# Fitting a minibinder to a bacterial hemerythrin-like protein

Our target is a hemerythrin-like domain-containing protein from bacteria. The site we care about lies mostly on its helices, with a little loop near the start of the chain, and the binder is a helical minibinder of 63 residues.

Here is the target: MEKFIWKEEYSVGIKEIDEQHKHFFEIANGTLDLTTKENLTKEETIKGLQELGDYAFYHLSTEEGYFDKFKYQDAPLHINAHNKYREAVNEYFARIDDENTDIKKLAEEMASYSGNWLLAHIVVVDKRYTKFFNEHGLN

And here is the starting binder: MSSEFIRDVRRRAEEIVAENADYDDLVKFFMDVVEESSDELNNPESIDRFDDMAFEVLARVRQ

Backbone model:
């Protein structure tokens, strides 16, 4: 199982956001590692899913807070990408209550989805705000 | 222009995948394309489509 490894070229030029991106990858990797354990309980797996979703939404809200604070003109495009991710995560959470759901497979799917989403999102969407945020004093 | 651009970039990404691509090589490819293509990635629709395409390709390679 390959981990999502932070690289310096993923930086968006804002220290707080870079640290959140690093932590987001760490939680996704931790969830993937969790799903390979032979003795993992359903409760431990659900807790891992919840931690990943909670941190992901916290991170998205941090960026959206800055979009609002500085009136970032491309915020609607960016928030649309965030909402598509939120919707996907909520669909994963809805499957937890289905008695037929393989919870380990669900957690693996959500963690993989999140890490791949975050990488594409950083590269294509997040990096677009660097100049604007730096010009407004956010570094 | 953006439809042709997205198709061309996807084709180039698929060639990288076919050449036994490592996930990191593909991420670097997409970063390079974004840096080189500000004229093509200049509106919400083209950016959204590129984002979706990049995510789809990255997710597939890691499977």
């Amino acid at each position: 199982m390959e981990k999502f490894i932070w690289k310096e070229e993923y930086s968006v030029g804002i220290k707080e956001i870079d640290e959140q991106h690093k932590h987001f990858f760490e939680i996704a990797n931790g969830t993937l590692d969790l799903t390979t354990k032979e003795n993992l309980t359903k409760e431990e797996t659900i807790k891992g899913l919840q931690e990943l979703g909670d941190y992901a939404f916290y991170h998205l809200s941090t960026e959206e807070g800055y979009f609002d604070k500085f009136k970032y003109q491309d915020a609607p495009l960016h928030i649309n990408a965030h909402n598509k991710y939120r919707e996907a995560v909520n669909e994963y959470f809805a499957r937890i209550d289905d008695e037929n759901t393989d919870i380990k497979k669900l957690a693996e799917e959500m963690a993989s989805y999140s890490g791949n989403w975050l990488l594409a999102h950083i590269v294509v969407v997040d990096k677009r705000y660097t100049k604007f945020f730096n010009e407004h004093g956010l570094n | 222009m953006s439809s042709e651009f997205i198709r061309d970039v996807r084709r180039r990404a698929e060639e990288i995948v076919a050449e036994n691509a490592d996930y990191d090589d593909l991420v670097k490819f997409f970063m390079d394309v974004v840096e080189e293509s500000s004229d093509e990635l200049n509106n919400p629709e083209s950016i959204d489509r590129f984002d979706d395409m990049a995510f789809e390709v990255l997710a597939r390679v890691r499977q």

In the middle of the site, the target presents a nonpolar patch made of L119, A120, V123, V124 and V125, next to Y113, N116 and W117. Around it sit charged residues, including K7, E9, K84 and R128. The binder covers this surface with its second and third helices.

Every structure and every effect you will meet here comes from computation, and none from experiment. Each mutant is made from the running best and compared with it, and its substitutions are carried forward only if it comes out ahead.

## The nonpolar patch and its neighbors

We begin with F50Y and F55A, both in binder helix 3. This mutant's predicted grip on the target is far looser than before. In the starting binder, F50 rests on target V124, while F55 lies against target Y113, N116 and W117. The mutant cannot be placed reliably on the target, so we have no new contacts to inspect. Alanine removes a broad nonpolar surface and tyrosine brings a hydroxyl toward a greasy spot, so either could be responsible. We keep the starting design.

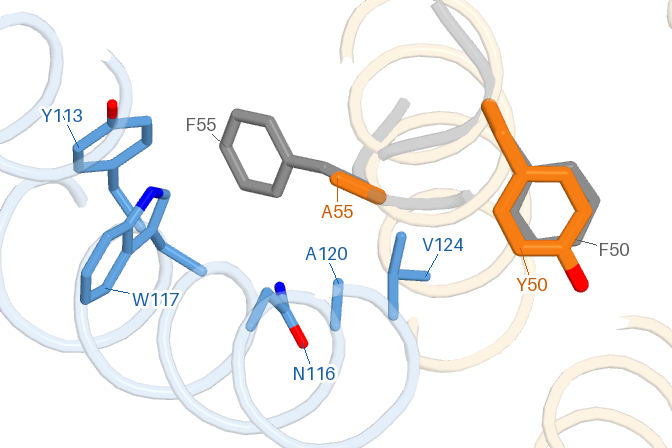
F50Y and F55A near target Y113, N116, W117 and V124, with old side chains in gray, new ones in orange and target residues in blue. The close-ups each come from a single predicted structure, whose polar contacts are dashed; the discussion ignores those that don't recur across predictions.

Next come K28R in helix 2 and F50L in helix 3. According to the structural model, the pair increases binding to the target. Binder K28 has no lasting partner, whereas R28 forms a salt bridge with target E9. Leucine at 50 keeps the contact with target V124 using a smaller side chain. The gain could come from the charge pair, a more comfortable fit, or both. This mutant becomes the running best.

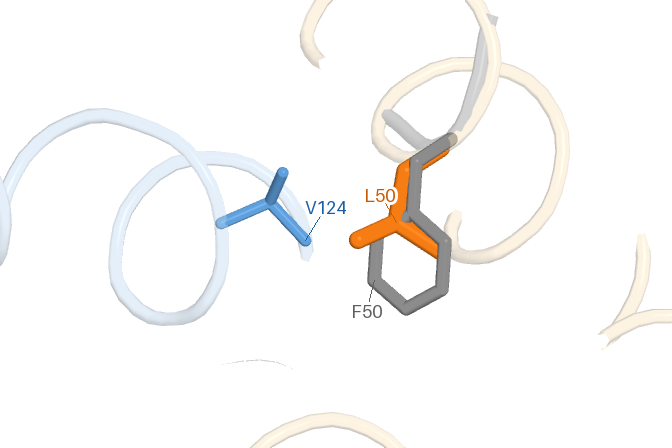
F50L beside target V124.

Now take L41V in helix 2 with I47T in helix 3. What they are predicted to do to binding is weaken it. Position 41 hydrogen-bonds to target R128 through its backbone, and valine preserves that. Threonine at 47 still meets target L77 and R128, and even adds a hydrogen bond to R128. Perhaps that bond fails to repay the lost nonpolar surface, though we cannot separate the two substitutions. Neither is kept.

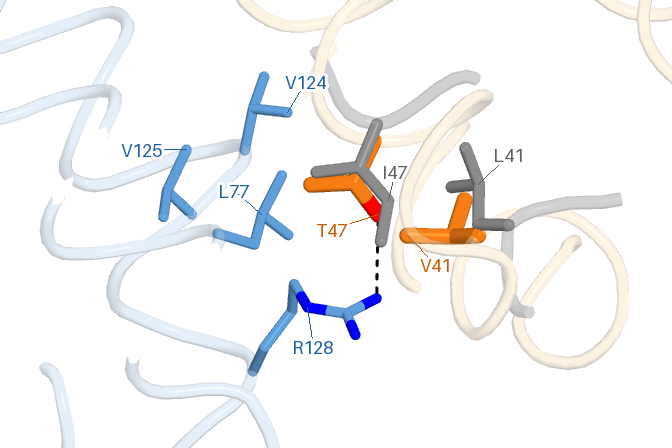
L41V and I47T with target L77, V124, V125 and R128.

Our next mutant combines F30L in helix 2 with D51E in helix 3, and its computed affinity is about unchanged. Either side chain at 30 only grazes target V123. Glutamate at 51 keeps aspartate's contacts with target V124 and V125, and its extra length lets it touch and hydrogen-bond to target H121. Binder M31 also picks up target Y10. These additions bring no clear benefit, so the running best stands.

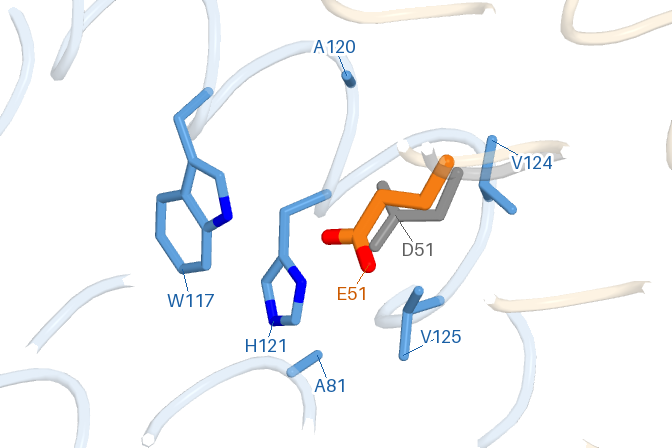
D51E among target W117, A120, H121, V124 and V125.

What about D51E alone? Its modelled grip is essentially no tighter or looser than before. We see the same bond to target H121 and the same contact between binder M31 and target Y10. The new bond may only just pay for ordering a longer side chain and removing water from it. Comparing the two mutants also suggests that F30L matters little. We stay with D51.

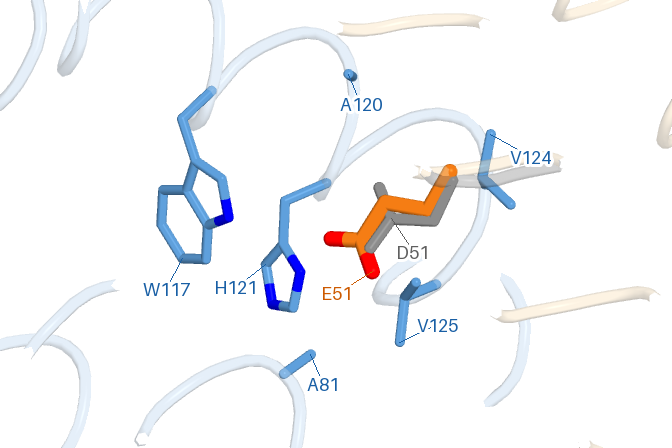
D51E on its own, with target H121, V124 and V125.

## The flanks, at target L77, R128 and E9

Here we have F30S in helix 2 and P44M in helix 3. In the structural model, they decrease binding sharply. Position 30 still just brushes target V123, while methionine turns proline's glancing contact with target L77 into a fuller one. Those contacts don't explain the loss. The cause may lie within the binder, where F30 could support the core and P44 could help set the start of its helix. Both substitutions are dropped.

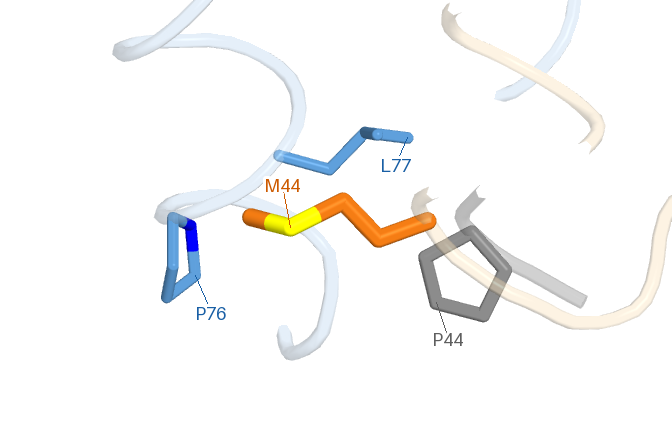
P44M next to target P76 and L77.

Then comes L41D, in helix 2. What it does to predicted binding is leave it about as is. The backbone hydrogen bond from binder L41 to target R128 disappears, and aspartate finds no steady partner. However, binder N42 now hydrogen-bonds to R128, so a neighbor may be making up the difference. The running best keeps its leucine.

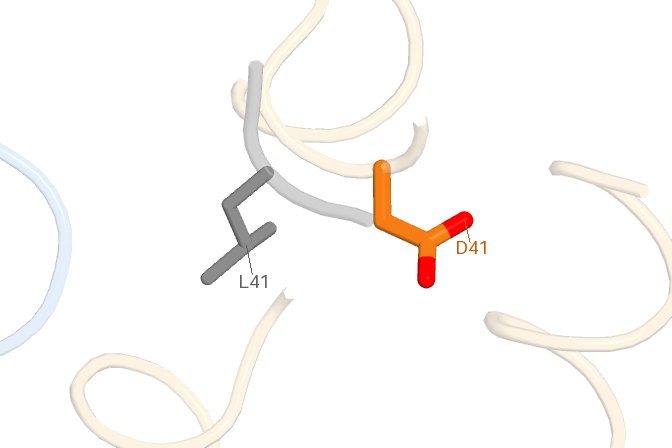
L41D, with no target residue close enough to be drawn.

Now consider R28Y with M31Y, both in helix 2: a large loss in computed affinity. At 28, the salt bridge with target E9 becomes a hydrogen bond. Y31 keeps methionine's contacts with target E9 and V123, reaches K127 and bonds to the backbone of E9. Farther along, though, binder Y23 loses its hydrogen bond to target N116, and binder V27 leaves target L119. One reading is that the bulky rings fit locally by shifting the rest of the helix. We keep neither.

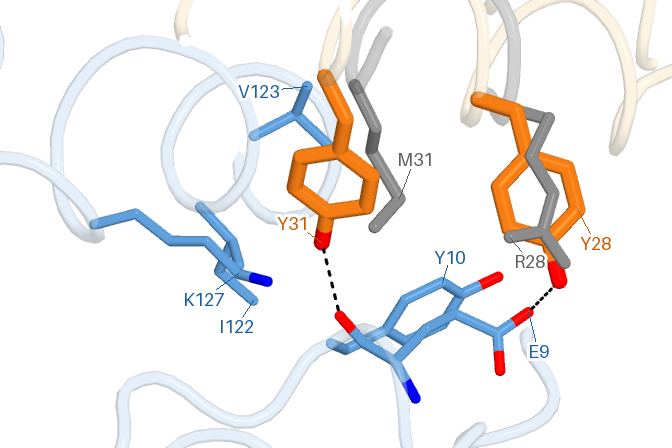
R28Y and M31Y with target E9, Y10, V123 and K127.

## Along binder helix 3

The next mutant carries D51W and A54L, one helical turn apart. Its expected grip is much looser than that of the running best. Tryptophan trades aspartate's contacts with target V124 and V125 for W117, A120 and H121. Leucine presses against target A120 and V123, where alanine only skims A120 and V124. Meanwhile, binder L58 comes off target A120, and binder A59 comes off target N116. That suggests too much combined bulk, propping the end of the helix away. The pair is discarded.

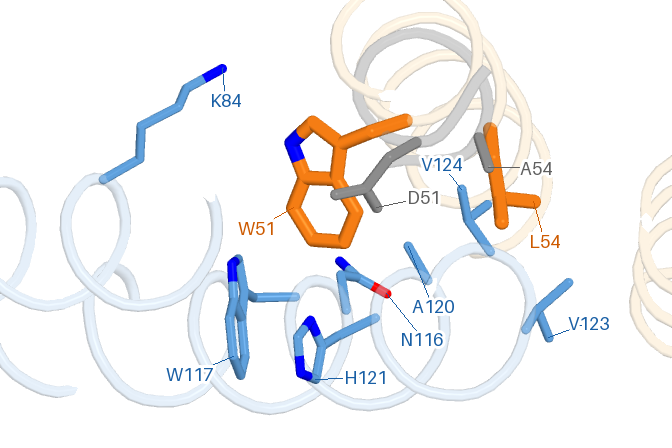
D51W and A54L facing target W117, A120, H121, V123 and V124.

Let's look at I47K by itself. According to the model, it greatly decreases binding. Isoleucine lies against target L77 and R128. Lysine gives up L77 and forms a salt bridge with target D74, but its positive charge ends up close to that of R128. Elsewhere, binder R62 replaces Y23 as the hydrogen-bond partner of target N116, and binder M31 gains target Y10. The salt bridge apparently cannot cover the repulsion and the lost nonpolar contact, so isoleucine stays.

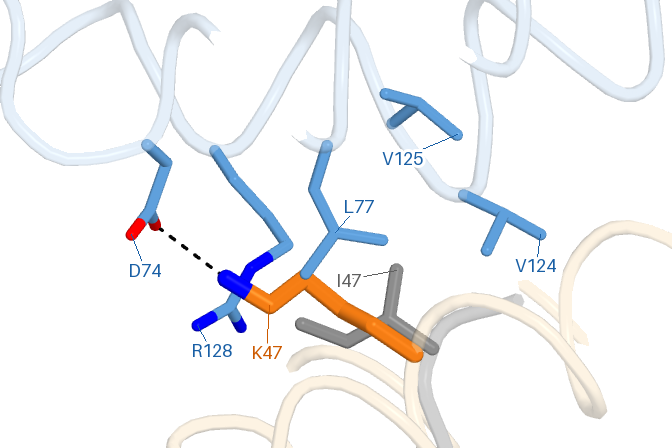
I47K among target D74, L77 and R128.

We turn to L50H with A59S. What these do to modelled binding is weaken it severely. Position 50 still touches target V124, and position 59 still touches target N116, but both are now more polar. Binder D51 loses target V124, binder V27 loses target L119, and the bond to N116 again passes from binder Y23 to R62, while binder M31 gains target K127. Burying histidine against a valine is a plausible cost, although serine may contribute. Neither goes forward.

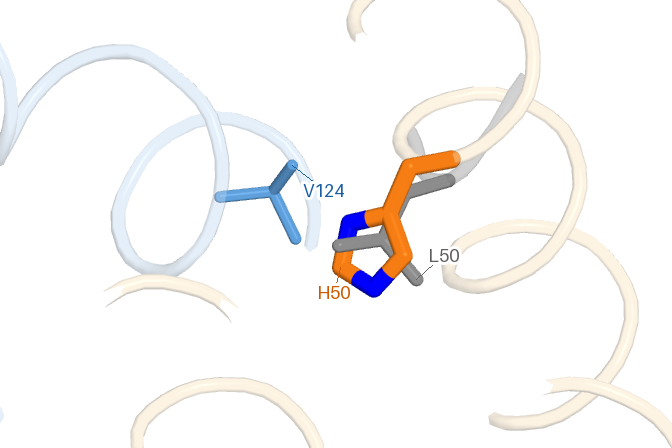
L50H against target V124.

## The rim at target K7 and the surface around A120

Take D24A in helix 2 together with A59V in helix 3: no real change in predicted affinity. Alanine gives up the salt bridge with target K7 and makes only faint contact with K7 and Y10. Valine sits against target N116, as the alanine before it does, and binder M31 gains target Y10 and K127. Either the salt bridge is worth little or the other changes offset its loss. The running best is unchanged.

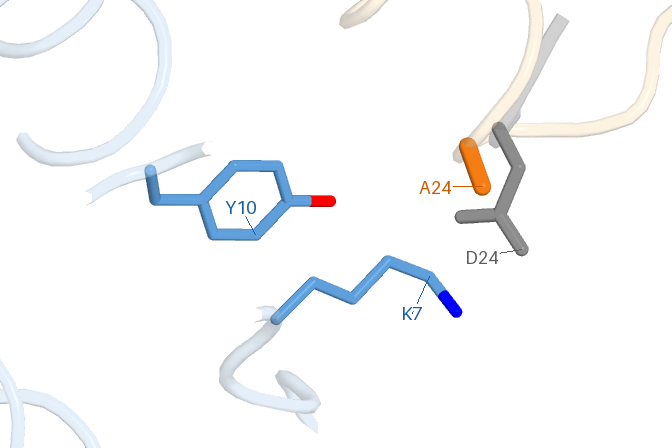
D24A near target K7 and Y10.

Now for A54T, in helix 3. This mutant's predicted grip is tighter than before. Alanine hardly reaches target A120 and V124, while threonine settles against both, and binder M31 gains target Y10. With a single substitution we can assign the credit, and the likely reason is that a modestly larger side chain fills a small gap. The earlier leucine may have been too large, but it came with a tryptophan, so we cannot be sure. A54T joins the running best.

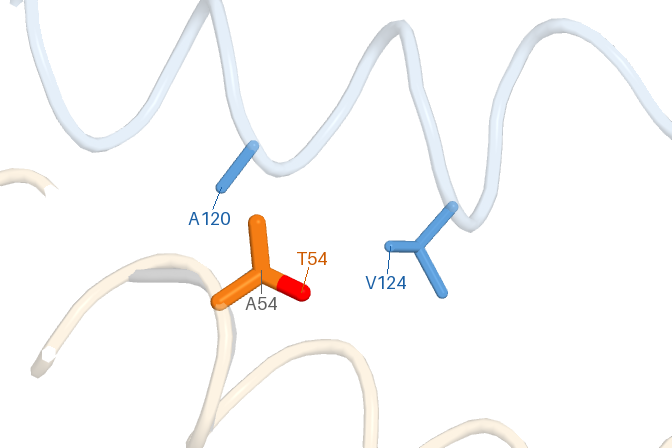
A54T with target A120 and V124.

Back in helix 2, we have D24G. According to the structural model, it leaves binding largely unaffected. The salt bridge with target K7 dwindles to a slight touch, while binder Y23 gains target F4 and binder V27 gains target Y10. Two different replacements now suggest that this charge pair is dispensable, perhaps because water competes for it at the rim. With nothing gained, D24 stays.

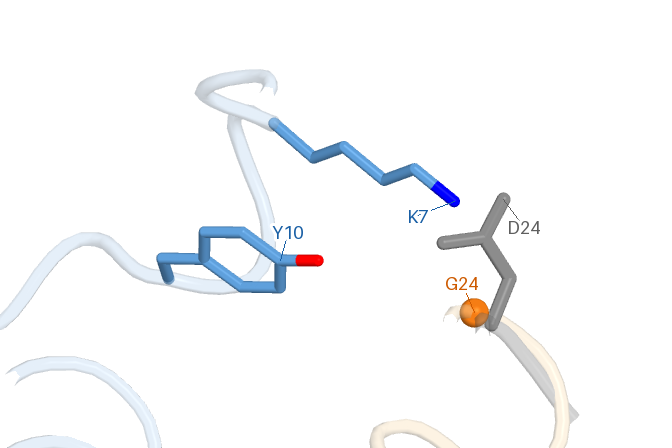
D24G near target K7 and Y10.

Next are I47V and F55L, both in helix 3. What they do to computed binding is strengthen it. Valine retains target L77 and R128, and leucine retains target Y113, N116 and W117, while binder A59 loses target N116. The contacts alone don't account for the gain. Slightly smaller side chains that remain nonpolar may let the helix seat better, but we cannot say which substitution matters. Both enter the running best.

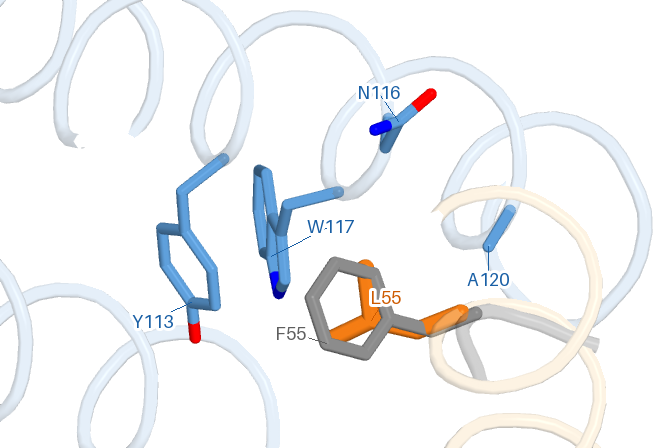
F55L against target Y113, N116, W117 and A120.

D51E returns, this time with L58F in the same helix, and the result is about the same predicted affinity. Glutamate again adds target H121 to its contacts with V124 and V125. Where binder L58 meets only target A120, phenylalanine also spreads onto N116 and L119. So a wider footprint need not be a better one, and we carry neither forward.

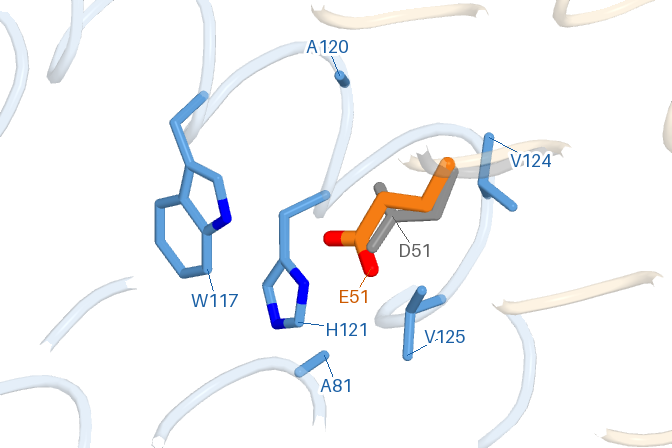
D51E beside target W117, H121, V124 and V125.

## Around target V123 and V124

This mutant pairs F30M in helix 2 with L50M in helix 3. Its modelled grip is far looser than before. In the running best, F30 just skims target V123 and L50 rests on target V124. The mutant has no trustworthy placement, so contacts cannot tell us why it falls behind. Methionine is nonpolar too, which suggests that shape or flexibility matters at one or both positions. We retain F30 and L50.

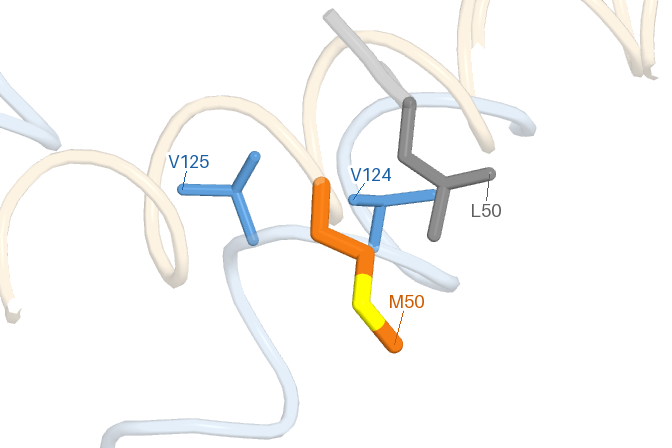
L50M laid onto the earlier design's pose, with target V124 and V125.

Then we have M31L and E36A, both in helix 2. The model has them leaving binding much as it is. Leucine keeps methionine's contacts with target E9 and V123 and exchanges Y10 for K127, while binder V27 picks up target Y10. Position 36 makes no stable contact with either side chain. It looks like an even trade, and the running best stands.

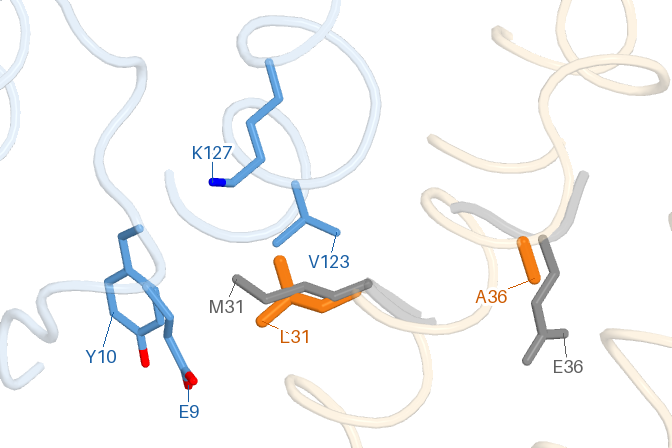
M31L and E36A with target E9, Y10, V123 and K127.

Staying in helix 2, consider V34L. What it is expected to do to binding is weaken it. Valine nestles against target V123 and V124, whereas leucine, despite being larger, scarcely touches them. Valine branches right beside the backbone, and that compact shape probably puts its methyl groups where this surface can use them. We keep V34.

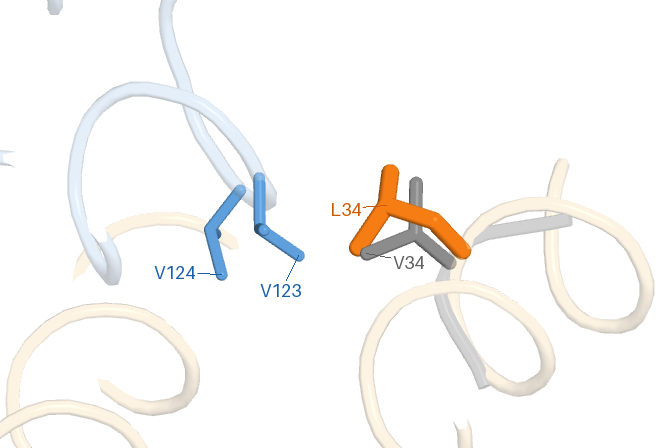
V34L beside target V123 and V124.

## The interface as a whole

The best design overall carries K28R, I47V, F50L, A54T and F55L. It is predicted to bind far better than the starting design, and its interface is modelled with confidence.

Here is its sequence: MSSEFIRDVRRRAEEIVAENADYDDLVRFFMDVVEESSDELNNPESVDRLDDMTLEVLARVRQ

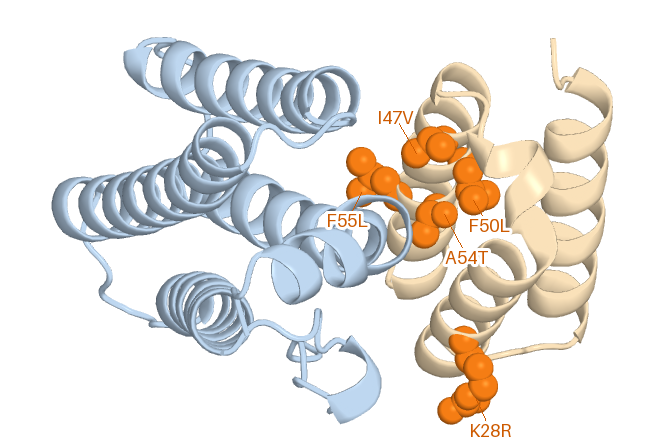
The whole final complex, with the target in pale blue, the binder in pale orange and the side chains that differ from the start as orange spheres.

So what does this target want? At the center, the predictions favor moderately sized, mostly nonpolar side chains: binder V34 against target V123 and V124, L50 against V124, T54 against A120 and V124, and L58 against A120. On either side, they favor binder V47 against target L77 and R128, and binder L55 against target Y113, N116 and W117. The evidence is cleanest for threonine over alanine at 54, valine over leucine at 34, and keeping lysine away from 47. The gains involving 28, 47, 50 and 55 all come in pairs.

Polar contacts surround that center. Binder Y23 bonds to target N116, binder D48 and D52 pair with target K84, and binder R62 bonds to the backbone of target E2, though none of these binder residues is tested by substitution. Binder D24 and L41 appear replaceable, 51 accepts either acid, and 31 appears to accept methionine or leucine. The salt bridge from binder R28 to target E9 is not among the final design's steady contacts, so we should not lean on it.

The predictions caution against a positive charge beside target R128. Less directly, they also disfavor crowding large side chains into binder 28 and 31 or 51 and 54, putting polar groups at 50, cutting 55 back to alanine, and using serine or methionine at 30. Above all, they favor a close fit on the nonpolar patch over an extra hydrogen bond or salt bridge that comes at its expense.